The target is an IclR-ED domain-containing protein from Hydrogenophaga sp.

Target sequence: MLRALVEATVESAAYHVRQGRDRLCLYRVDSPHPVRDHARVGDLLPLGKGAGGRVLVAFDPELSEWERRDRVHYARVRADGYEALVGDRHSEIAGISVPVFRKTGELAAALTLTMPAHRYDERYVKNVLAAARELGSQLP

Starting minibinder sequence: SKVLRQMLPIIQRILRNGREVRRRAGGPKEEEERAEREFYRSAVELFSLARKHGIDTKKLEKILNILLKIDALLN

The two are predicted to dock like this:
Amino acid sequence: MLRALVEATVESAAYHVRQGRDRLCLYRVDSPHPVRDHARVGDLLPLGKGAGGRVLVAFDPELSEWERRDRVHYARVRADGYEALVGDRHSEIAGISVPVFRKTGELAAALTLTMPAHRYDERYVKNVLAAARELGSQLP
Amino acid sequence: SKVLRQMLPIIQRILRNGREVRRRAGGPKEEEERAEREFYRSAVELFSLARKHGIDTKKLEKILNILLKIDALLN
Repeated sequence: MLRALVEATVESAAYHVRQGRDRLCLYRVDSPHPVRDHARVGDLLPLGKGAGGRVLVAFDPELSEWERRDRVHYARVRADGYEALVGDRHSEIAGISVPVFRKTGELAAALTLTMPAHRYDERYVKNVLAAARELGSQLP
Repeated sequence: SKVLRQMLPIIQRILRNGREVRRRAGGPKEEEERAEREFYRSAVELFSLARKHGIDTKKLEKILNILLKIDALLN
């Protein structure tokens, strides 16, 4: 699934899960572009930075006390069904992230496409949405 | 416009729910959590309506945050 998404967009794809107040990258397929995002499998990043962390928060069924300050933001992300950020973690990085739901409806992960900001293309949102839906249908 | 007429009552409810969140802060945990859920639900309702009608939800987020800050100062 990640490989097909990278083939369609030529940008890096990652699968993140929530670990407490952080996100953990479990799977990643790098863009073939030499200039690309260089995050790695096993990286642990705060949930407050990047599209993937914001998706993990917005679609978590449990609201935590620290999420109170940003409820408007997370309400928007939830209503949109995805998050797309240009220049969030670094001014030169863009990301599109979509929730991955199991067949049960449980939030399993965030699927994130990352690219340099100058290659950002909003049309990629539909590619990520489709990949996330297919991936969720294949999870145990 | 007709979309704005639908959005204004929801915005007013969000502001009222924000006041309730502030009022319940530090009180019984169940009441605090209920107030937070009502705020979140009303905000999701606004953004869902906006998205349905092609309104830029990121710009609306910025506007709503400004309105909430003003309301907190006045109330």

All structures and binding changes described here are computational predictions, not experimental observations.

## Candidate 1: K58E

With K58E, predicted binding is far weaker than for the starting design. Lys58, on the binder's third helix, lies against target Arg76 and donates a hydrogen bond to the backbone of target Ala84. Glutamate cannot donate that bond, and it may be repelled by nearby acidic groups, but the model cannot place this variant reliably enough to check. The starting design is kept.

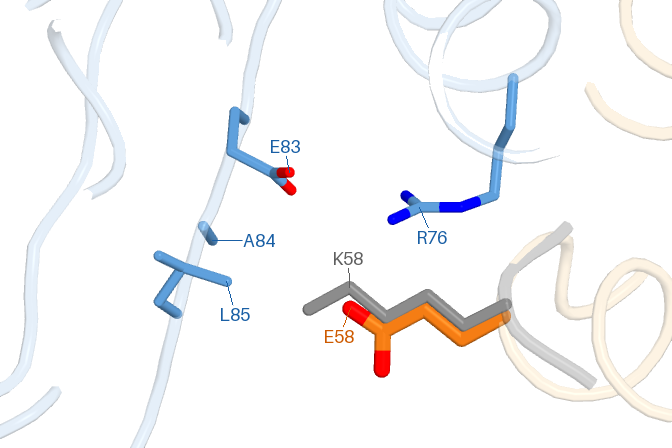
K58E near target Arg76, Glu83 and Ala84, with the old side chain in gray, the new one in orange and target residues in blue. The close-ups each come from a single predicted structure, whose polar contacts are dashed; some don't hold up in repeat predictions, and the text doesn't count them.

## Candidate 2: E30A

E30A ranks about level with the starting design and is not adopted. Position 30 is on the binder's second helix, where neither glutamate nor alanine makes a lasting contact with the target. Removing this charge apparently costs the interface nothing and adds nothing.

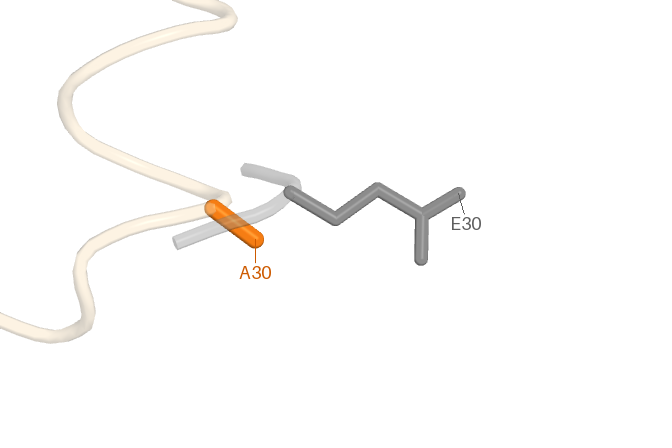
E30A on the binder, with no target residue near enough to be drawn.

## Candidate 3: F47M

F47M is expected to reduce affinity, so it is dropped. Binder Phe47, on helix 2, rests on a patch of target helix formed by Val72, Ala75 and Arg76. Methionine is also hydrophobic, yet the variant has no dependable binding geometry. A flexible chain is probably a poor substitute for the broad, rigid ring on this surface.

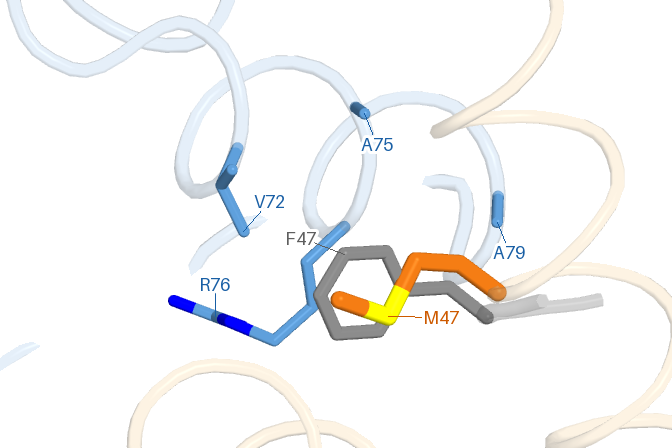
F47M facing target Val72, Ala75, Arg76 and Ala79.

## Candidate 4: V44E+K69E

With V44E+K69E the modelled interface improves, and this becomes the best design so far. On binder helix 2, Val44 touches only target Ala75, whereas the longer Glu44 reaches target Arg78 and Ala79 and forms a salt bridge with the arginine. Position 69, on helix 3, has no persistent target contact before or after.

Elsewhere, binder Tyr40 gains a hydrogen bond to target Glu67, and binder Glu61 now sits near the like charge of target Asp70. The new salt bridge is a plausible source of the gain, though this candidate cannot separate the two mutations. Both are carried forward.

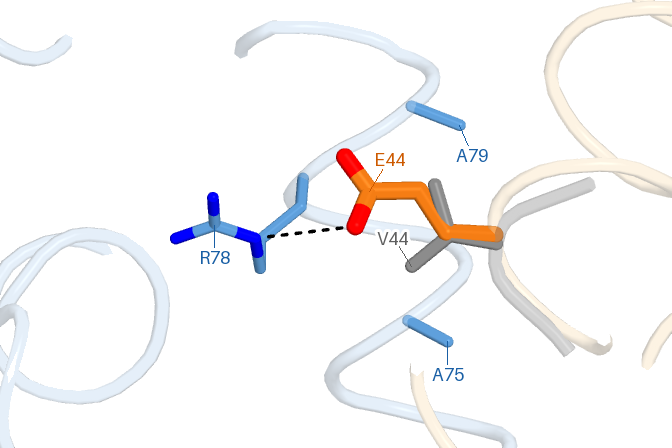
V44E beside target Ala75, Arg78 and Ala79.

## Candidate 5: R51Y+E61Y

R51Y+E61Y ranks far lower than the best design so far and is discarded. Binder Arg51, on helix 2, hydrogen-bonds to the backbone of target Asp80. Binder Glu61, on helix 3, touches target Val72, hydrogen-bonds to His73 and forms a salt bridge with Arg76. Two bulky, neutral rings are unlikely to reproduce these interactions, but with no reliable complex the damage cannot be traced to either one.

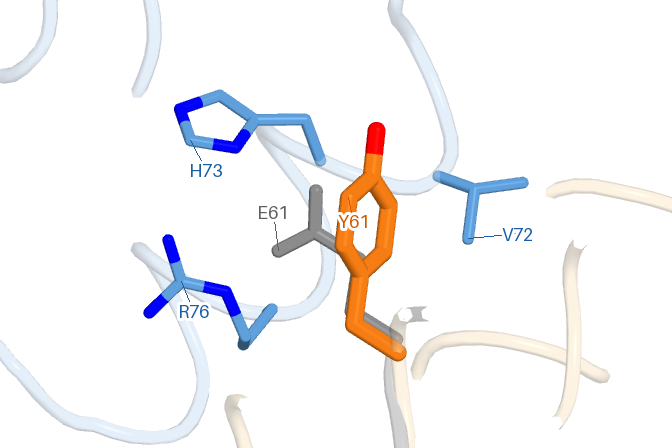
E61Y with target Val72, His73 and Arg76.

## Candidate 6: E44Q

Predicted binding is weaker with E44Q. Binder Gln44 still lies against target Arg78 and touches Ala75 in place of Ala79, but the salt bridge is gone. Because glutamine is nearly the same size as glutamate, the comparison suggests that the negative charge matters here, beyond simply reaching the arginine. Glu44 stays in the binder.

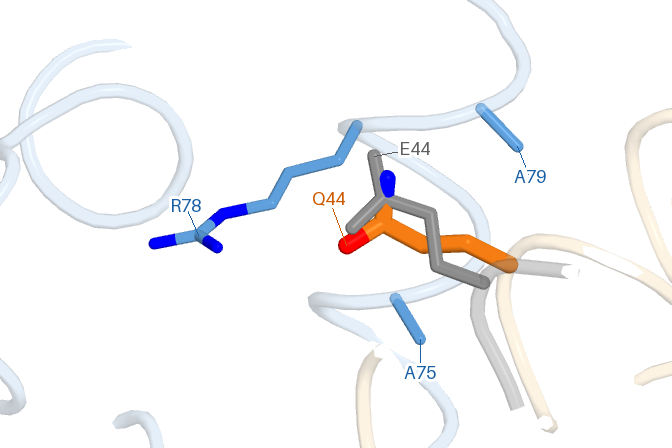
E44Q alongside target Ala75, Arg78 and Ala79.

## Candidate 7: E33K+E61Q

Under E33K+E61Q the modelled interface deteriorates, and neither mutation is kept. Binder Glu33, on helix 2, pairs with target Arg68, while Lys33 finds no stable partner and binder Glu32 takes up a bridge to that arginine. Binder Gln61 stays against target His73 and Arg76, but loses the hydrogen bond to the histidine and trades the Arg76 salt bridge for a hydrogen bond. The bond from binder Tyr40 to target Glu67 also disappears.

Each mutation removes an acid facing a target arginine, so either could contribute. Relieving the like-charge approach to target Asp70 is evidently not enough to compensate.

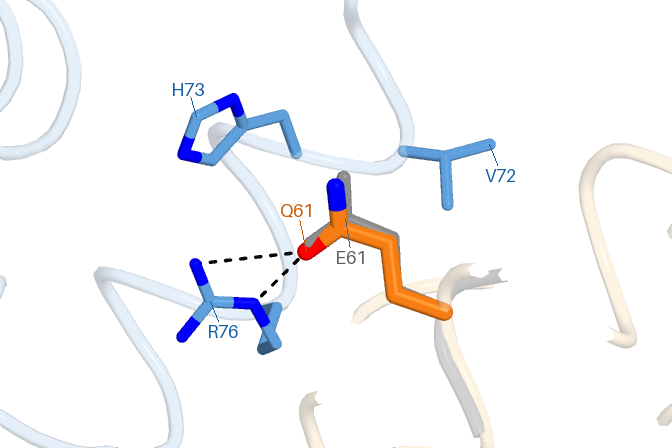
E61Q next to target Val72, His73 and Arg76.

## Candidate 8: Y40G+E61L

Y40G+E61L is expected to reduce affinity sharply and is set aside. Binder Tyr40, on helix 2, covers target Tyr74, Ala75 and Arg78 and hydrogen-bonds to Glu67. Glycine removes that side chain and tends to destabilize helices, while leucine at binder position 61 cannot make the polar bonds to target His73 and Arg76. Either loss might matter, and the variant's placement is too uncertain to tell them apart.

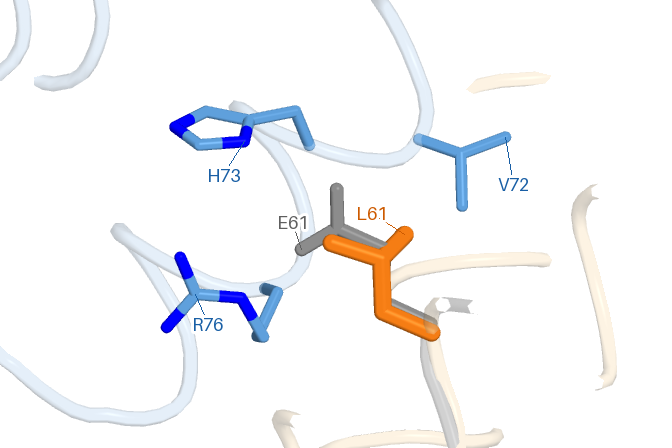
E61L near target Val72, His73 and Arg76.

## Candidate 9: E44S

E44S ranks lower, so the glutamate is retained. Serine appears too short to reach target Arg78 and Ala79, and it makes no consistent contact. Binder Tyr40 shifts from target Glu67 and Tyr74 toward Arg71, and binder Arg51 gains a hydrogen bond to the backbone of target Ala79. These adjustments do not make up the difference. As with glutamine, the missing salt bridge is the likely cost.

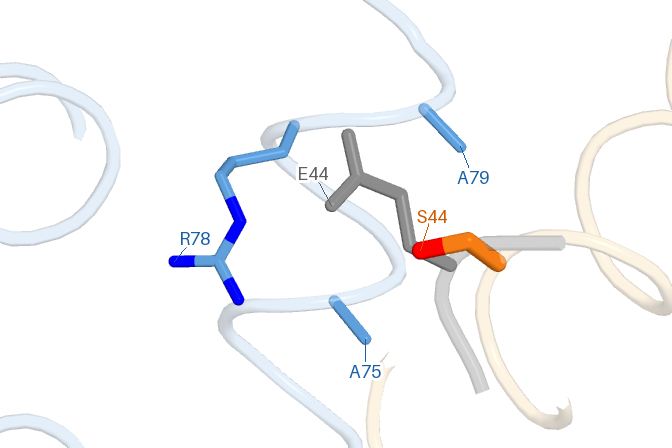
E44S opposite target Ala75, Arg78 and Ala79.

## Candidate 10: Y40T+A43V

Y40T+A43V leaves predicted binding essentially unchanged and is not carried forward. Binder Thr40 only grazes target Arg71 and Arg78, giving up the tyrosine's packing and hydrogen bond. One turn along the helix, binder Val43 settles against target Val72 and Ala75, where alanine only brushed Ala75. Several surrounding contacts also shift, including binder Glu36 packing against target Arg71 instead of Arg68.

Better filling at position 43 may offset a loss at position 40, but neither mutation is tested alone.

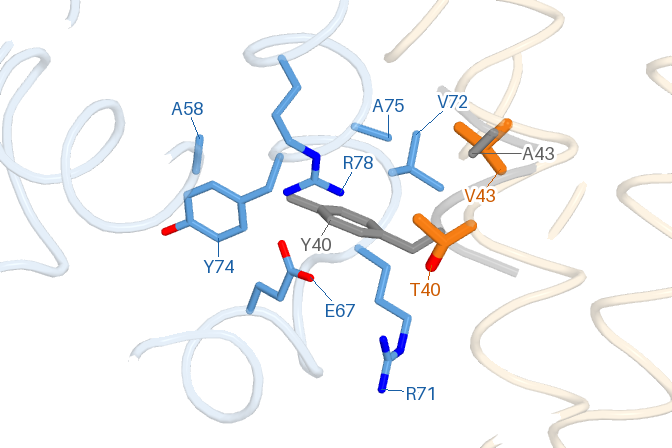
Y40T+A43V with target residues including Glu67, Arg71, Val72, Tyr74, Ala75 and Arg78.

## Candidate 11: R51M

R51M makes predicted binding weaker and is rejected. Binder Met51 still touches target Asp80 but has no side-chain donor for its backbone carbonyl. Hydrogen bonds are also lost between binder Tyr40 and target Glu67, and between binder Glu61 and target His73. A long side chain alone seems insufficient at position 51.

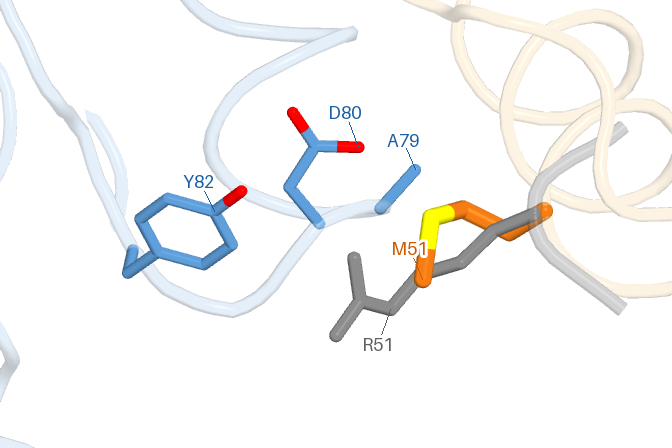
R51M beside target Ala79, Asp80 and Tyr82.

## Candidate 12: F47L

With F47L the modelled interface deteriorates severely, and binder Phe47 is kept. No trustworthy bound arrangement emerges for the variant. Leucine is shorter and branched, and presumably cannot cover target Val72, Ala75 and Arg76 as the flat ring does. Together with the methionine result, this suggests that the site needs a particular size and shape as well as hydrophobicity.

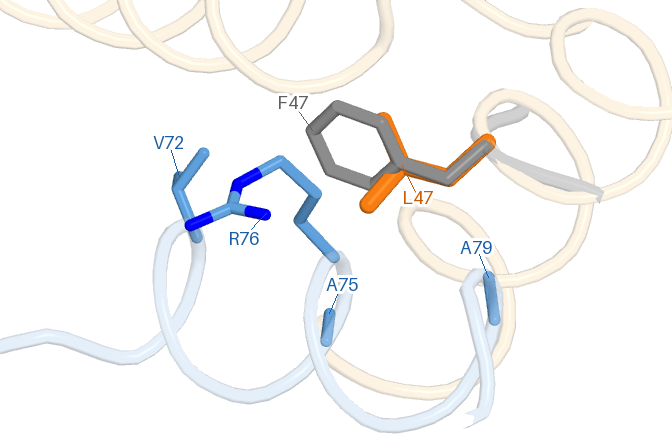
F47L, laid onto the earlier design's pose, with target Val72, Ala75, Arg76 and Ala79.

## Candidate 13: R51Y

On its own, R51Y ranks lower and is not retained. Like methionine, tyrosine keeps contact with target Asp80 but loses the backbone hydrogen bond and the complementary positive charge. Binder Tyr40 switches its hydrogen bond from target Glu67 to Arg78, and binder Lys58 gains a salt bridge to target Glu83, without rescuing the design. The drop is smaller than for R51Y+E61Y, implying that E61Y adds harm in that pair.

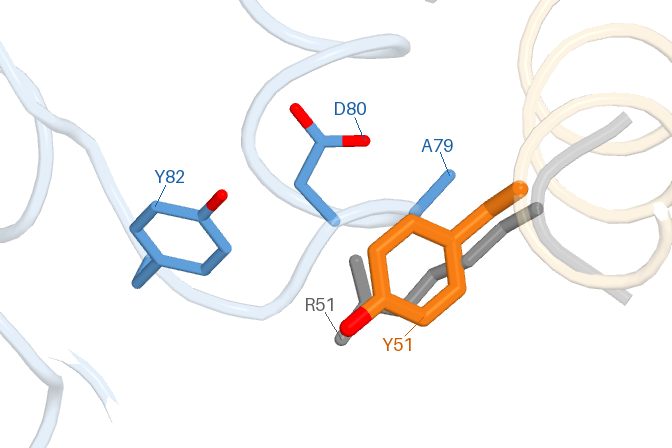
R51Y facing target Ala79, Asp80 and Tyr82.

## Candidate 14: R51H+K58H

The pair R51H+K58H is expected to reduce affinity, so the best design so far stands. Binder His51 touches target Asp80, and binder His58 both touches and hydrogen-bonds to target Arg76, but the bonds to the target backbone at Asp80 and Ala84 are lost. Histidine is shorter than either original residue and mostly neutral, which could explain this. The share of each mutation is unresolved.

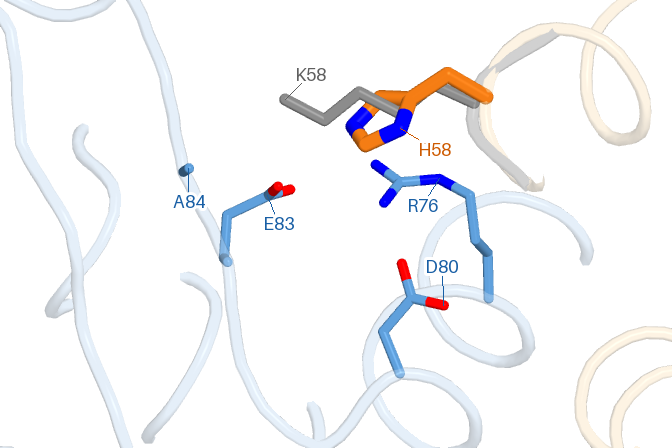
K58H among target Arg76, Asp80, Glu83 and Ala84.

## Candidate 15: Y40M

Predicted binding is stronger with Y40M, which joins the best design so far. Binder Tyr40 hydrogen-bonds to target Glu67 and lies over Tyr74, Ala75 and Arg78. Methionine gives up that bond and nestles against target Glu67, Arg71 and Tyr74, while binder Glu36 gains packing against Arg71. The flexible chain may fit the nonpolar parts of these side chains well enough to outweigh a hydrogen bond, which is often worth little where water can compete.

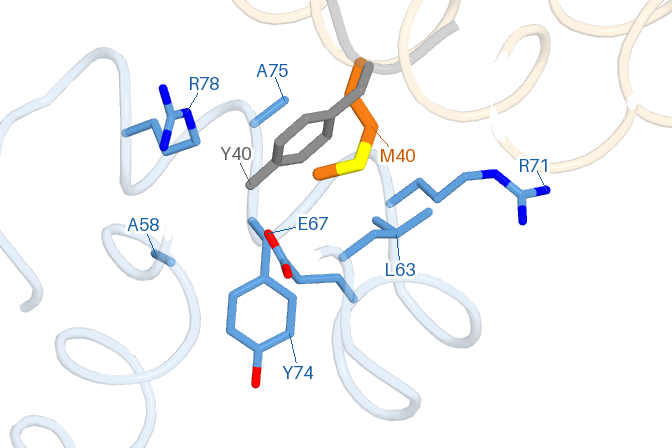
Y40M with target residues including Glu67, Arg71, Tyr74, Ala75 and Arg78.

## Candidate 16: E36S

E36S ranks lower than the design carrying Met40 and is dropped. Binder Glu36, on helix 2, lies against target Leu63, Arg68 and Arg71 and forms salt bridges with both arginines. Serine manages only a hydrogen bond to Arg71. Binder Met40 and Glu44 both pick up target Ala75 while losing Glu67 and Ala79, respectively. Glutamate's reach and charge probably both count here.

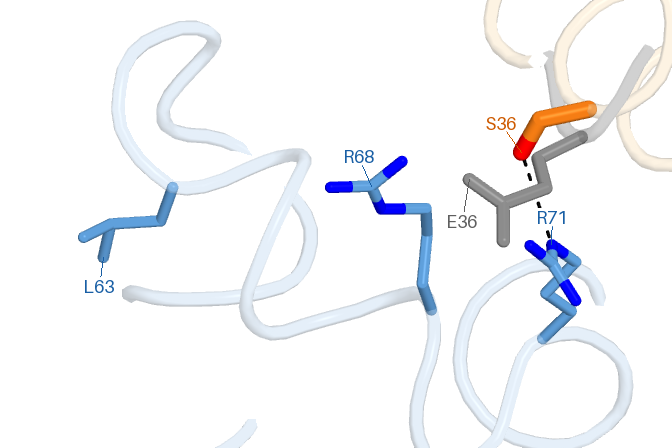
E36S near target Leu63, Arg68 and Arg71.

## The final design

The overall best is candidate 15, which carries Y40M+V44E+K69E. It ranks far higher than the starting design, and its interface is predicted with confidence.

Final sequence: SKVLRQMLPIIQRILRNGREVRRRAGGPKEEEERAEREFMRSAEELFSLARKHGIDTKKLEKILNILLEIDALLN

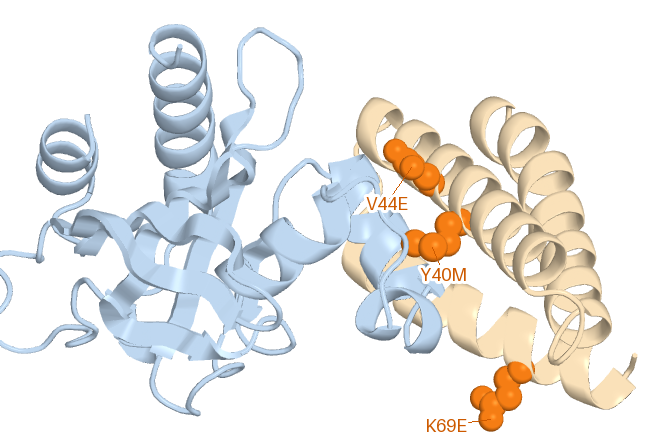
The whole final complex, with the target in pale blue, the binder in pale orange and side chains that differ from the start as orange spheres.

## What this target wants

The predictions favor a hydrophobic center bordered by acids that meet the target's arginines. Binder Phe47 covers target Val72, Ala75 and Arg76, with binder Phe39 and Leu64 also touching Val72. Phenylalanine is preferred to both replacements tried at position 47, whereas methionine outranks tyrosine at position 40, so the value of a ring seems to depend on the local shape.

Around this center, the model favors glutamate at binder position 36 for target Arg68 and Arg71, and at position 44 for target Arg78. Binder Glu33 and Glu61, which pair with target Arg68 and Arg76, also look worth keeping, although they are changed only alongside other mutations. At binder positions 51 and 58, the predictions favor long, basic side chains that can hydrogen-bond to the target backbone at Asp80 and Ala84.

On the same computed evidence, the changes to avoid in the binder are swapping the ring at 47 for an aliphatic chain, neutralizing or shortening the acids at 36 and 44, replacing Arg51 with a neutral residue, and reversing the charge at 58.